# Side-chain swaps in a nanobody designed against a DUF3710 protein

An arginine flanked by nonpolar side chains was the most distinctive residue of the site on the target, a DUF3710 domain-containing protein from Microbacteriaceae. It offered both a positive charge and a long aliphatic stem to pack against. Every structure and every statement about binding here came from computational prediction, and none from measurement.

Target sequence: MKILPREGLHLRLEVEEESQRVVAVGLDYANSTLQVQPFAAPRSTGLWHEIRGQITDQVQRQGGRVSERQGVFGSELIAEIPVAAPQGARGETRIARFVGVDGPRWFLRGVIAGDAAVKTAAAALVEDLFRSIVVVRGATPMPPRDLIPLRMPAAPTGPADNGYTTL

Starting nanobody: QVQLQESGGGLVQAGGSLRLSCAASGSISSFDRMGWYRQAPGKQRELVAHSSSGGRTYYADSVKGRFTISRDNAKNTVYLQMNSLKPEDTAVYYCNAREEILQYVYDHYWGQGTQVTVSS

Predicted starting complex, target first:
């Protein structure tokens, strides 16, 4: 996956605590977060329709609510996610937008939070960032729904490939 | 609403020590990670250290052996003991807390930052 650097953009690898595997890339931009995950997908069908159902089920199992709307990337989900709280404390709800793009043999999921989840101007900035992400599927066969491997960026030894950060 | 409050920054001579503290307030106490990032002027923000709720720690190579992170889960507080400080450690230090709000979906909370200045 390739990301073009921007002023005010900060990248973060999200590592799953138990396995220590990289499971996402977090992007801080425009007082917002965009978390992205690339997956292998079948040639004949997209994944987004099915993955929307899985997200809805997960949110509802936590006691949250999901609505669906048409956005700039097609169908998207607006989720109100209750977060775990200590025993006896009141929990809070988080607003997140789930966007997805089906490509040839890949699927890219985006999770938008912060200002871009609720404010039009910030949303447009983060949506432009998501549109600009380059998915590098490669030729290696992969099972559908497997995460396309993400890597720590190589240490700089000169100009990056056309200015992109490769993950 | 979660708020993170840093303390312990300041001016110190090279070779000196500082201890940073960050307390989380609000209704959330079960972060899966808490830690510290830093940003020097004109540089990218970088991860310094973090501690998981299960006690696992991580340190950037530039600080290994000099910095020690610890966590008090009962107080939702993380500490950064910074020893053998160098001018290169001069930065704004940000407390960070991470929460998994849905499977593999993470939310982050940031403090306002505390300045650490190491004079030569």
């Amino acid at each position: 996956m390739k990301i073009l650097p921007r002023e005010g953009l900060h990248l973060r690898l999200e590592v799953e605590e138990e396995s220590q595997r990289v499971v996402a890339v977090g992007l801080d931009y425009a007082n917002s977060t965009l978390q992205v995950q690339p997956f292998a997908a079948p040639r004949s069908t997209g994944l987004w329709h099915e993955i929307r159902g899985q997200i809805t089920d997960q949110v509802q199992r936590q006691g949250g609510r999901v609505s669906e709307r048409q956005g700039v990337f097609g169908s998207e989900l607006i989720a109100e996610i209750p977060v775990a709280a200590p025993q006896g404390a009141r929990g809070e709800t988080r607003i997140a937008r789930f966007v997805g793009v089906d490509g040839p043999r890949w699927f890219l999921r985006g999770v938008i939070a912060g200002d871009a989840a609720v404010k039009t101007a910030a949303a447009a900035l983060v949506e432009d960032l998501f549109r600009s992400i380059v998915v590098v599927r490669g030729a290696t066969p992969m099972p559908p729904r497997d995460l396309i491997p993400l890597r720590m960026p190589a240490a700089p030894t000169g100009p990056a490939d056309n200015g992109y950060t490769t993950l | 609403q979660v708020q993170l409050q840093e303390s312990g920054g300041g001016l110190v001579q090279a070779g000196g020590s500082l201890r940073l503290s960050c307390a989380a307030s609000g209704s959330i106490s079960s972060f899966d990670r808490m830690g510290w990032y830093r940003q020097a002027p004109g540089k990218q923000r970088e991860l310094v250290a973090h501690s998981s709720s299960g006690g696992r720690t991580y340190y950037a190579d530039s600080v290994k052996g000099r910095f020690t992170i610890s966590r008090d889960n009962a107080k939702n507080t993380v500490y950064l003991q910074m020893n053998s400080l160098k001018p290169e450690d001069t930065a704004v230090y940000y407390c960070n807390a991470r929460e998994e709000i849905l499977q593999y979906v993470y939310d982050h909370y940031w403090g306002q930052g505390t300045q650490v200045t190491v004079s030569s």

In the starting model this arginine, target R94, formed salt bridges with E99 and D107 of the nanobody's CDR3 loop. The same loop covered target I81, F98 and V111 and reached target R12 and E14, while CDR1 and CDR2 met target E17. Residues belong to the nanobody unless marked as the target's. Each design was made from, and compared with, the best design so far, called the reference, which was initially the starting nanobody.

Design 1. S29→M + E99→Y left predicted binding about the same, and the swaps were not kept. In CDR3, Y99 gave up the salt bridge to target R94 and lay against target V83, as did M29 in CDR1. The new nonpolar contact may have offset the lost charge pair.

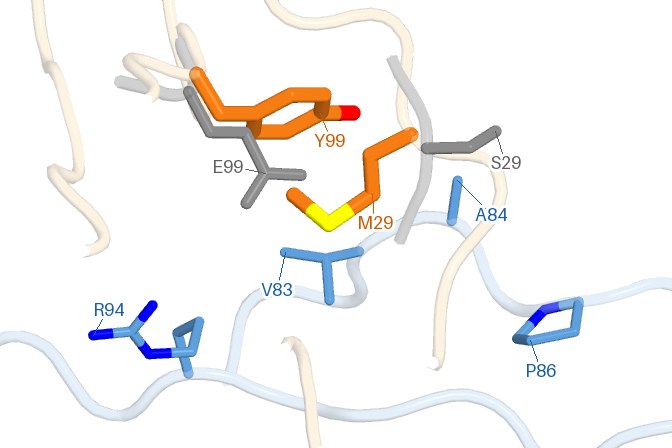
S29→M and E99→Y near target V83 and R94, with old side chains in gray, new ones in orange and target residues in blue. The close-ups each come from a single predicted structure, whose polar contacts are dashed; the text counts only contacts that most of the models share.

Design 2. E99→D + Y106→K gave a much poorer predicted binder. In the reference, E99 paired with target R94, while Y106 rested on target E14 and V23 and hydrogen-bonded through its backbone to target Q35. The variant could not be placed reliably, so its contacts could not show whether the shorter acid or the missing ring mattered more.

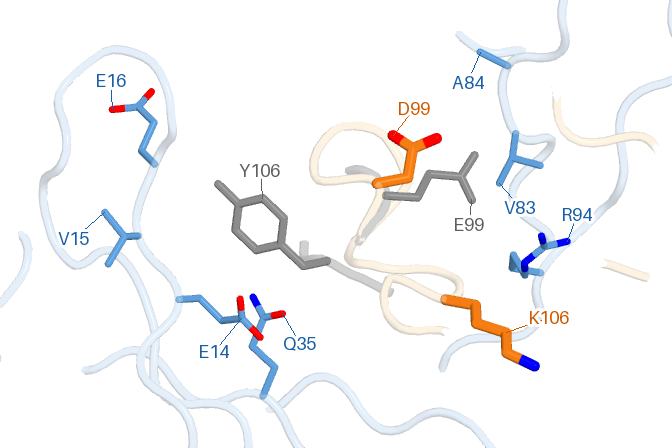
E99→D and Y106→K, laid onto the reference pose, with target E14, Q35 and R94.

Design 3. R98→K + Y104→E also made a far poorer predicted binder. R98 had engaged target E14 and the backbone of target V15, and Y104 had covered target E16 and V23. No dependable pose emerged. Lysine offers fewer hydrogen bonds than arginine, and a glutamate might be repelled by target E16, but both explanations remained conjecture.

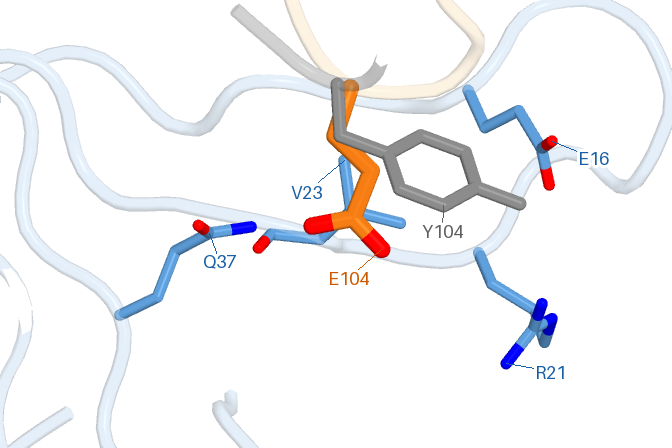
Y104→E, laid onto the reference pose, beside target E16 and V23.

Design 4. With S29→T + H108→Q, the nanobody was a poorer predicted binder. H108 in CDR3 had both packed against and hydrogen-bonded to target R12 and E14. Glutamine kept only the packing with the arginine and the bond to the glutamate, while T29 reached target V83. The imidazole ring probably fitted this charged pair better, although the swaps were not separated.

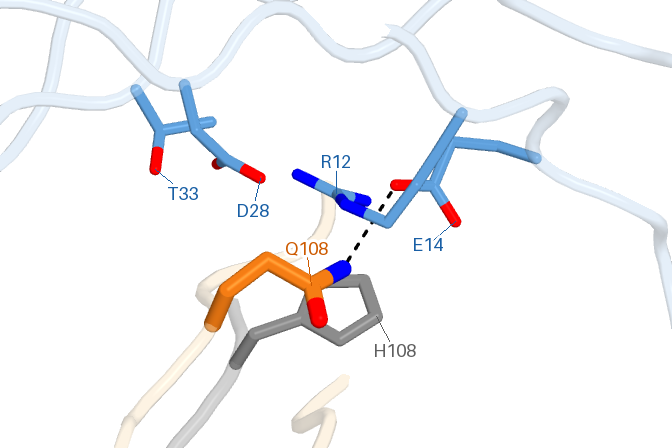
H108→Q beside target R12 and E14.

Design 5. V105→I + Y106→F produced a comparable predicted binder, and the reference stood. I105 held valine's contacts with target F98 and V111 and added target R109. F106 reproduced the tyrosine's contacts with target E14, V23 and Q35, which suggested that the hydroxyl contributed little.

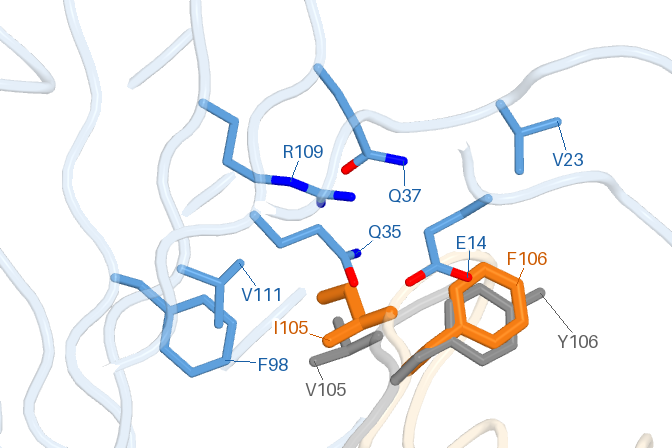
V105→I and Y106→F among target E14, V23, F98 and V111.

Design 6. I28→S + D107→E yielded a better predicted binder, which became the reference. In CDR1, I28 had lacked a stable partner, whereas serine settled against target A85 and P86 and hydrogen-bonded to target E92. In CDR3, E107 lost the salt bridge and only grazed target R94, and Q1 lost its bond to target E92. The new hold on the target loop was the likelier source of the gain, though neither swap was tested alone.

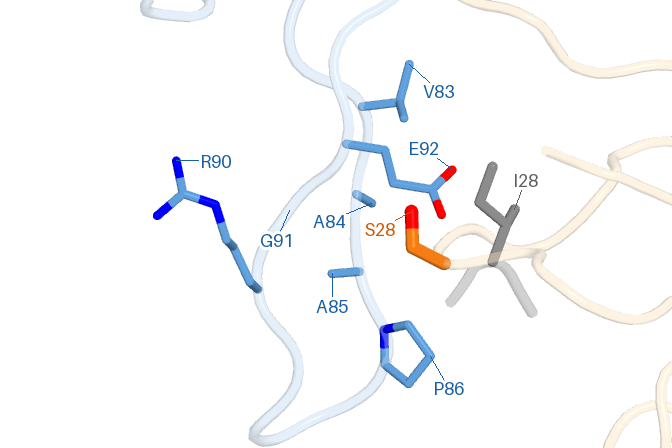
I28→S beside target A85, P86 and E92.

Design 7. G26→N + Y104→F made no clear difference to predicted binding and was not retained. Position 26 in CDR1 went from brushing target E92 to having no consistent contact. F104 lost the hydrogen bond to target E16 but still covered target E16 and V23 and kept its backbone bond to target Q35. The ring seemed to be the useful part.

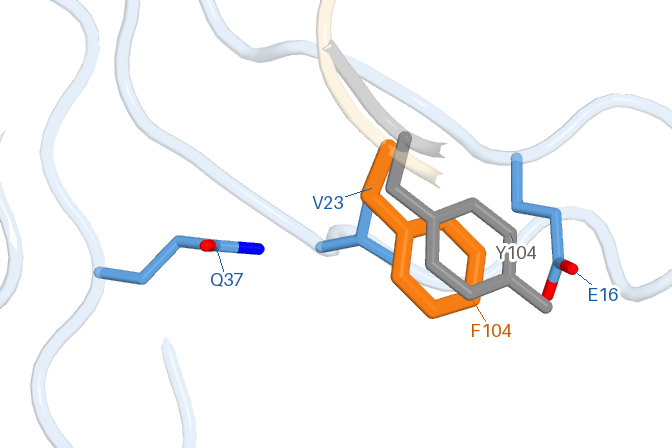
Y104→F with target E16, V23 and Q37.

Design 8. R56→E + R98→N resulted in a much poorer predicted binder. The swaps removed the salt bridges from R56 in CDR2 to target E17 and from R98 in CDR3 to target E14. R33 and S52 also let go of target E17. Stripping positive charge from the surface facing these glutamates, and adding an acid, plausibly destabilized that side of the interface.

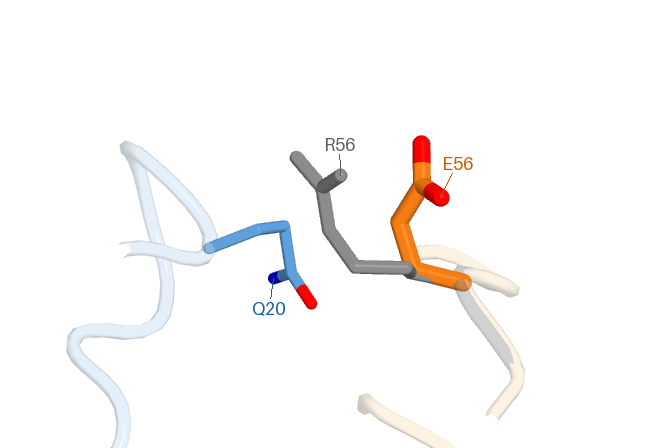
R56→E near target Q20, with the reference laid onto the new pose.

Design 9. After S28→F + L102→K, the nanobody was neither a better nor a poorer predicted binder, so the reference was unchanged. F28 lost serine's contacts with the target loop, but Q1 and S27 picked up target E92, perhaps in compensation. K102 left target I81 and F98 and came near the like-charged target R109. It still lay along target Q58 and V59 in the helix and hydrogen-bonded to the glutamine, so lysine's stem may have partly replaced leucine.

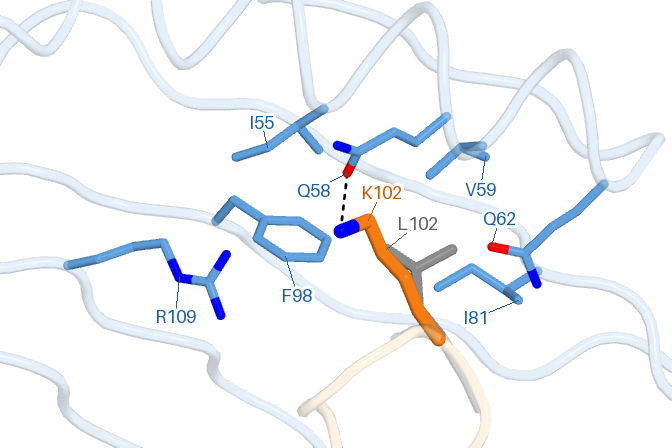
L102→K among target Q58, V59, F98 and R109.

Design 10. S28→R + Y106→Q led to a far poorer predicted binder. R28 formed a salt bridge with target E92 but left target A85 and P86. Q106 hydrogen-bonded to target Q35 without covering target E14, and framework R45 lost its salt bridge to target D28. Together with designs 2 and 5, this pointed to a need for an aromatic ring at position 106.

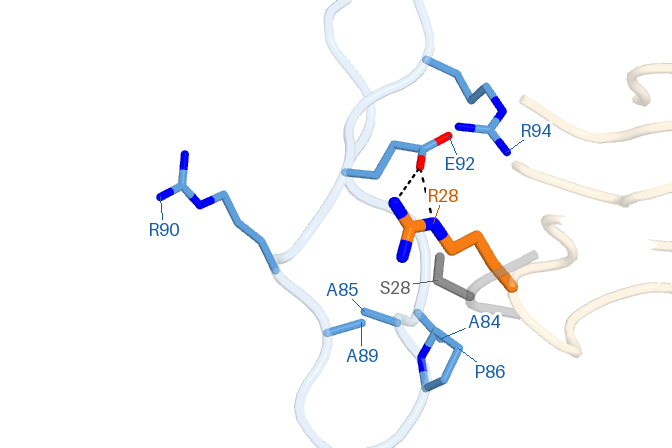
S28→R near target A85, P86 and E92.

Design 11. The single swap S30→I gave a better predicted binder and was carried forward. Serine had made no lasting contact from this CDR1 position, and isoleucine only skimmed target A84. Elsewhere, E107 gained packing with target A113, and framework W110 with target D28. The improvement belonged to this swap, but its slight direct contact did not readily explain it.

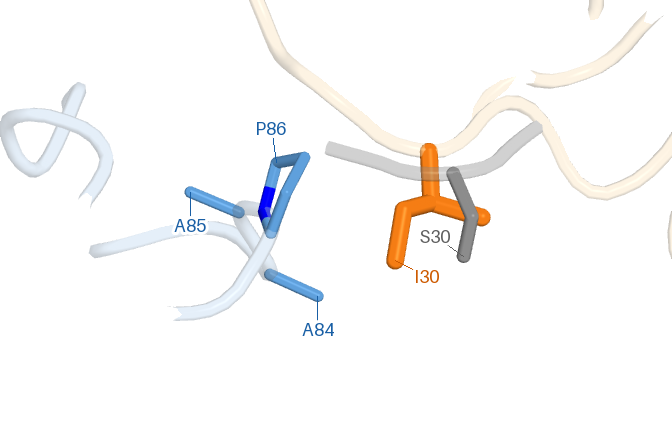
S30→I beside target A84, A85 and P86.

Design 12. R98→L + H108→R made the nanobody a much poorer predicted binder. L98 lost the arginine's bonds to target E14 and V15 and found no replacement. R108 supplied its own salt bridge to target E14, but placed a positive charge next to target R12. Relocating the arginine apparently could not substitute for having it at position 98.

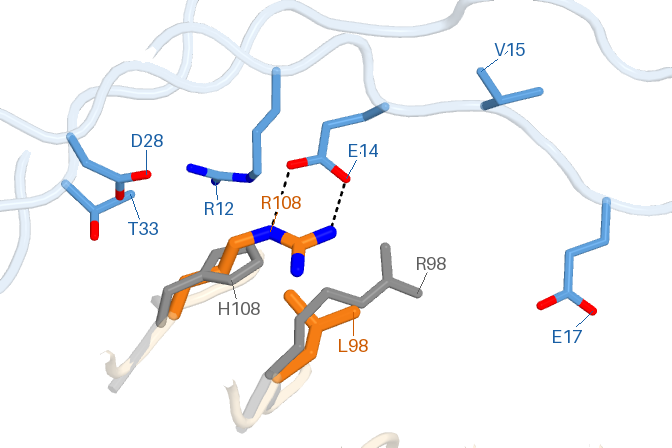
R98→L and H108→R with target R12, E14 and V15.

Design 13. I101→S + V105→A produced a far poorer predicted binder. S101 kept the backbone bond to target Q62 but lost the packing against target I81, V83 and R94, and A105 no longer reached target V111. CDR1 also lost hydrogen bonds to target E92 and R94. The smaller side chains probably left the nonpolar patch poorly covered.

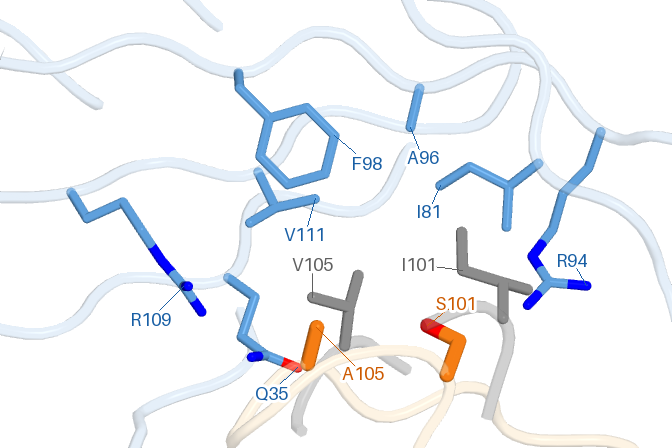
I101→S and V105→A near target I81, R94, F98 and V111.

Design 14. E100→R + I101→L proved a better predicted binder and became the new reference. L101 retained the contacts with target Q62, I81 and R94 but not target V83, which R100 lightly touched where E100 had had no stable partner. In CDR1, S29 bonded to the backbone of target A84, and I30 packed against target A84 and A85. Framework R45 moved out of range of target R12 and D28. A closer fit of CDR1 may have explained the gain, which could not be assigned to either swap.

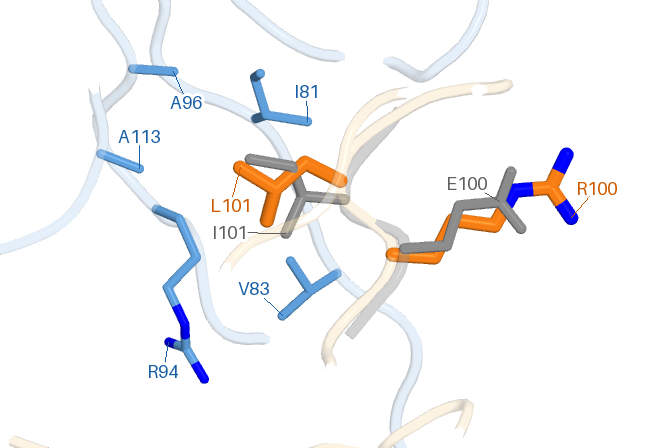
E100→R and I101→L near target I81, V83 and R94.

Design 15. I30→V + S52→R gave an equivalent predicted binder and was set aside. V30 preserved the backbone bond with target A84 and the packing against target A85 and P86. In CDR2, R52 lay against target E17 without serine's hydrogen bond. That glutamate traded a salt bridge with R56 for one with R98, so the changes may have cancelled out.

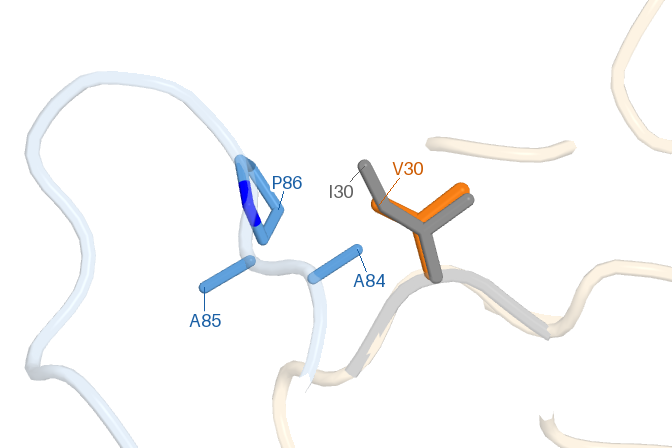
I30→V beside target A84, A85 and P86.

Design 16. L101→Y + H108→D turned out to be a much poorer predicted binder. Y101 spread onto target V83, A96 and A113 but lost the backbone bond to target Q62. D108 paired with target R12 while sitting close to the acidic target E14 and D28. Charge repulsion, an oversized ring or both could have outweighed the added contacts.

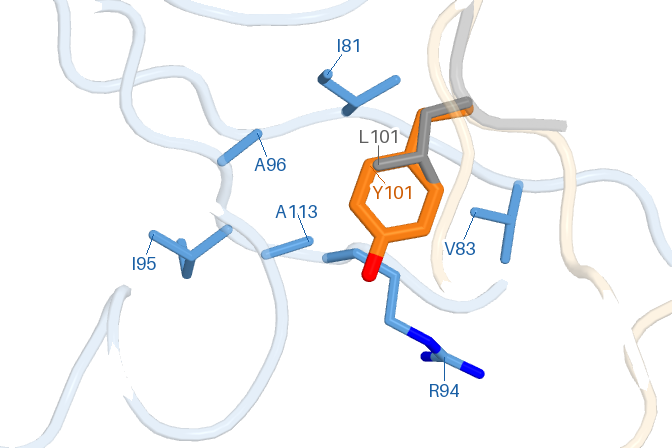
L101→Y among target I81, V83, R94, A96 and A113.

Design 17. S27→Y alone made a poorer predicted binder. The serine had hydrogen-bonded to target E92 and R94, whereas tyrosine scarcely reached the arginine. S28, S29 and I30 also lost their hydrogen bonds to target E92 or A84, suggesting that the bulky ring displaced this stretch of CDR1.

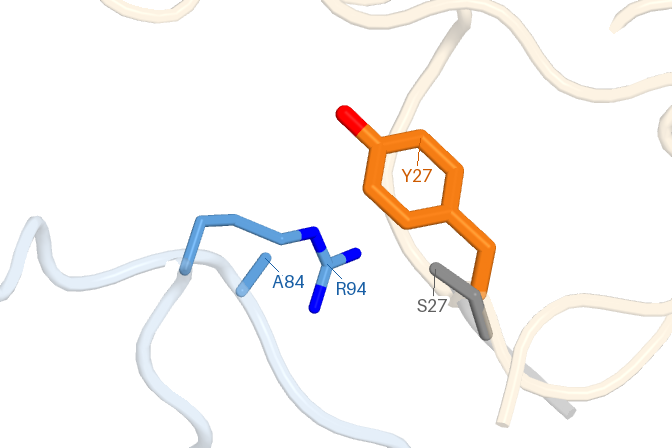
S27→Y near target A84 and R94, with the reference laid onto the new pose.

Design 18. S28→R + Y104→F left predicted binding essentially unchanged and was not adopted. R28 kept the backbone bond to target E92, and F104 kept the contacts with target E16, V23 and Q35. The tolerance of R28 here, albeit in a later reference, implicated Y106→Q as the main cost in design 10.

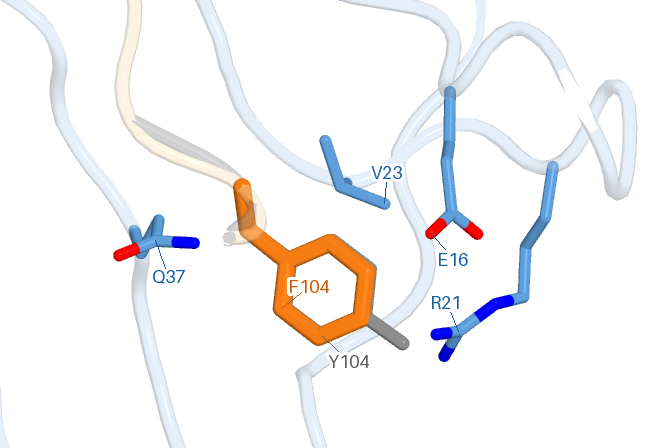
Y104→F beside target E16, R21 and V23.

Design 14 was the best overall and a far better predicted binder than the starting nanobody, with a confidently modelled interface. It carried I28→S + S30→I + E100→R + I101→L + D107→E.

Final sequence: QVQLQESGGGLVQAGGSLRLSCAASGSSSIFDRMGWYRQAPGKQRELVAHSSSGGRTYYADSVKGRFTISRDNAKNTVYLQMNSLKPEDTAVYYCNARERLLQYVYEHYWGQGTQVTVSS

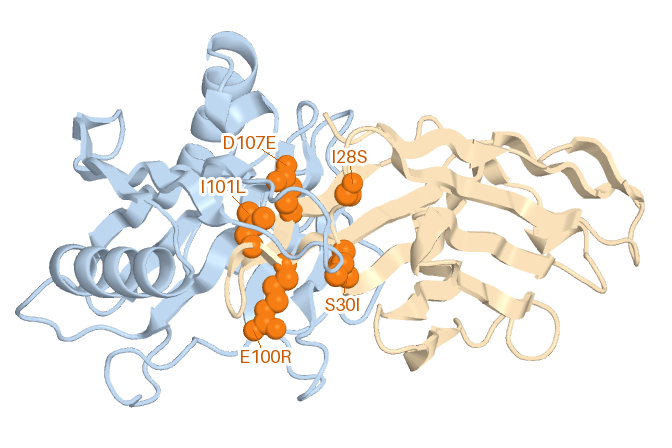
The final complex, with the target in pale blue, the nanobody in pale orange and side chains that differ from the start as orange spheres.

Overall, the predictions favored a binder whose CDR3 matched both the charged and the nonpolar parts of the target's strands. They favored arginine at 98 facing target E14, and histidine at 108 spanning target R12 and E14. Every design that replaced either was a poorer predicted binder, although each carried a second swap. Positions 104 and 106 appeared to need aromatic rings, with phenylalanine serving about as well as tyrosine. Medium aliphatic side chains suited the patch around target I81 and V111: leucine or isoleucine at 101, and valine or isoleucine at 105.

Around that core, the models favored a small hydrogen-bonding residue at 27 against target E92 and R94, and isoleucine or valine at 30 along target A84 to P86. They also favored keeping R33 and R56 near target E17. Positions 28, 52, 99 and 102 accepted quite different side chains in at least one design. The predictions argued against placing acids at 56, 104 or 108 near the target's glutamates, removing the ring at 104 or 106, shrinking 101 and 105 together, and adding a bulky ring at 27.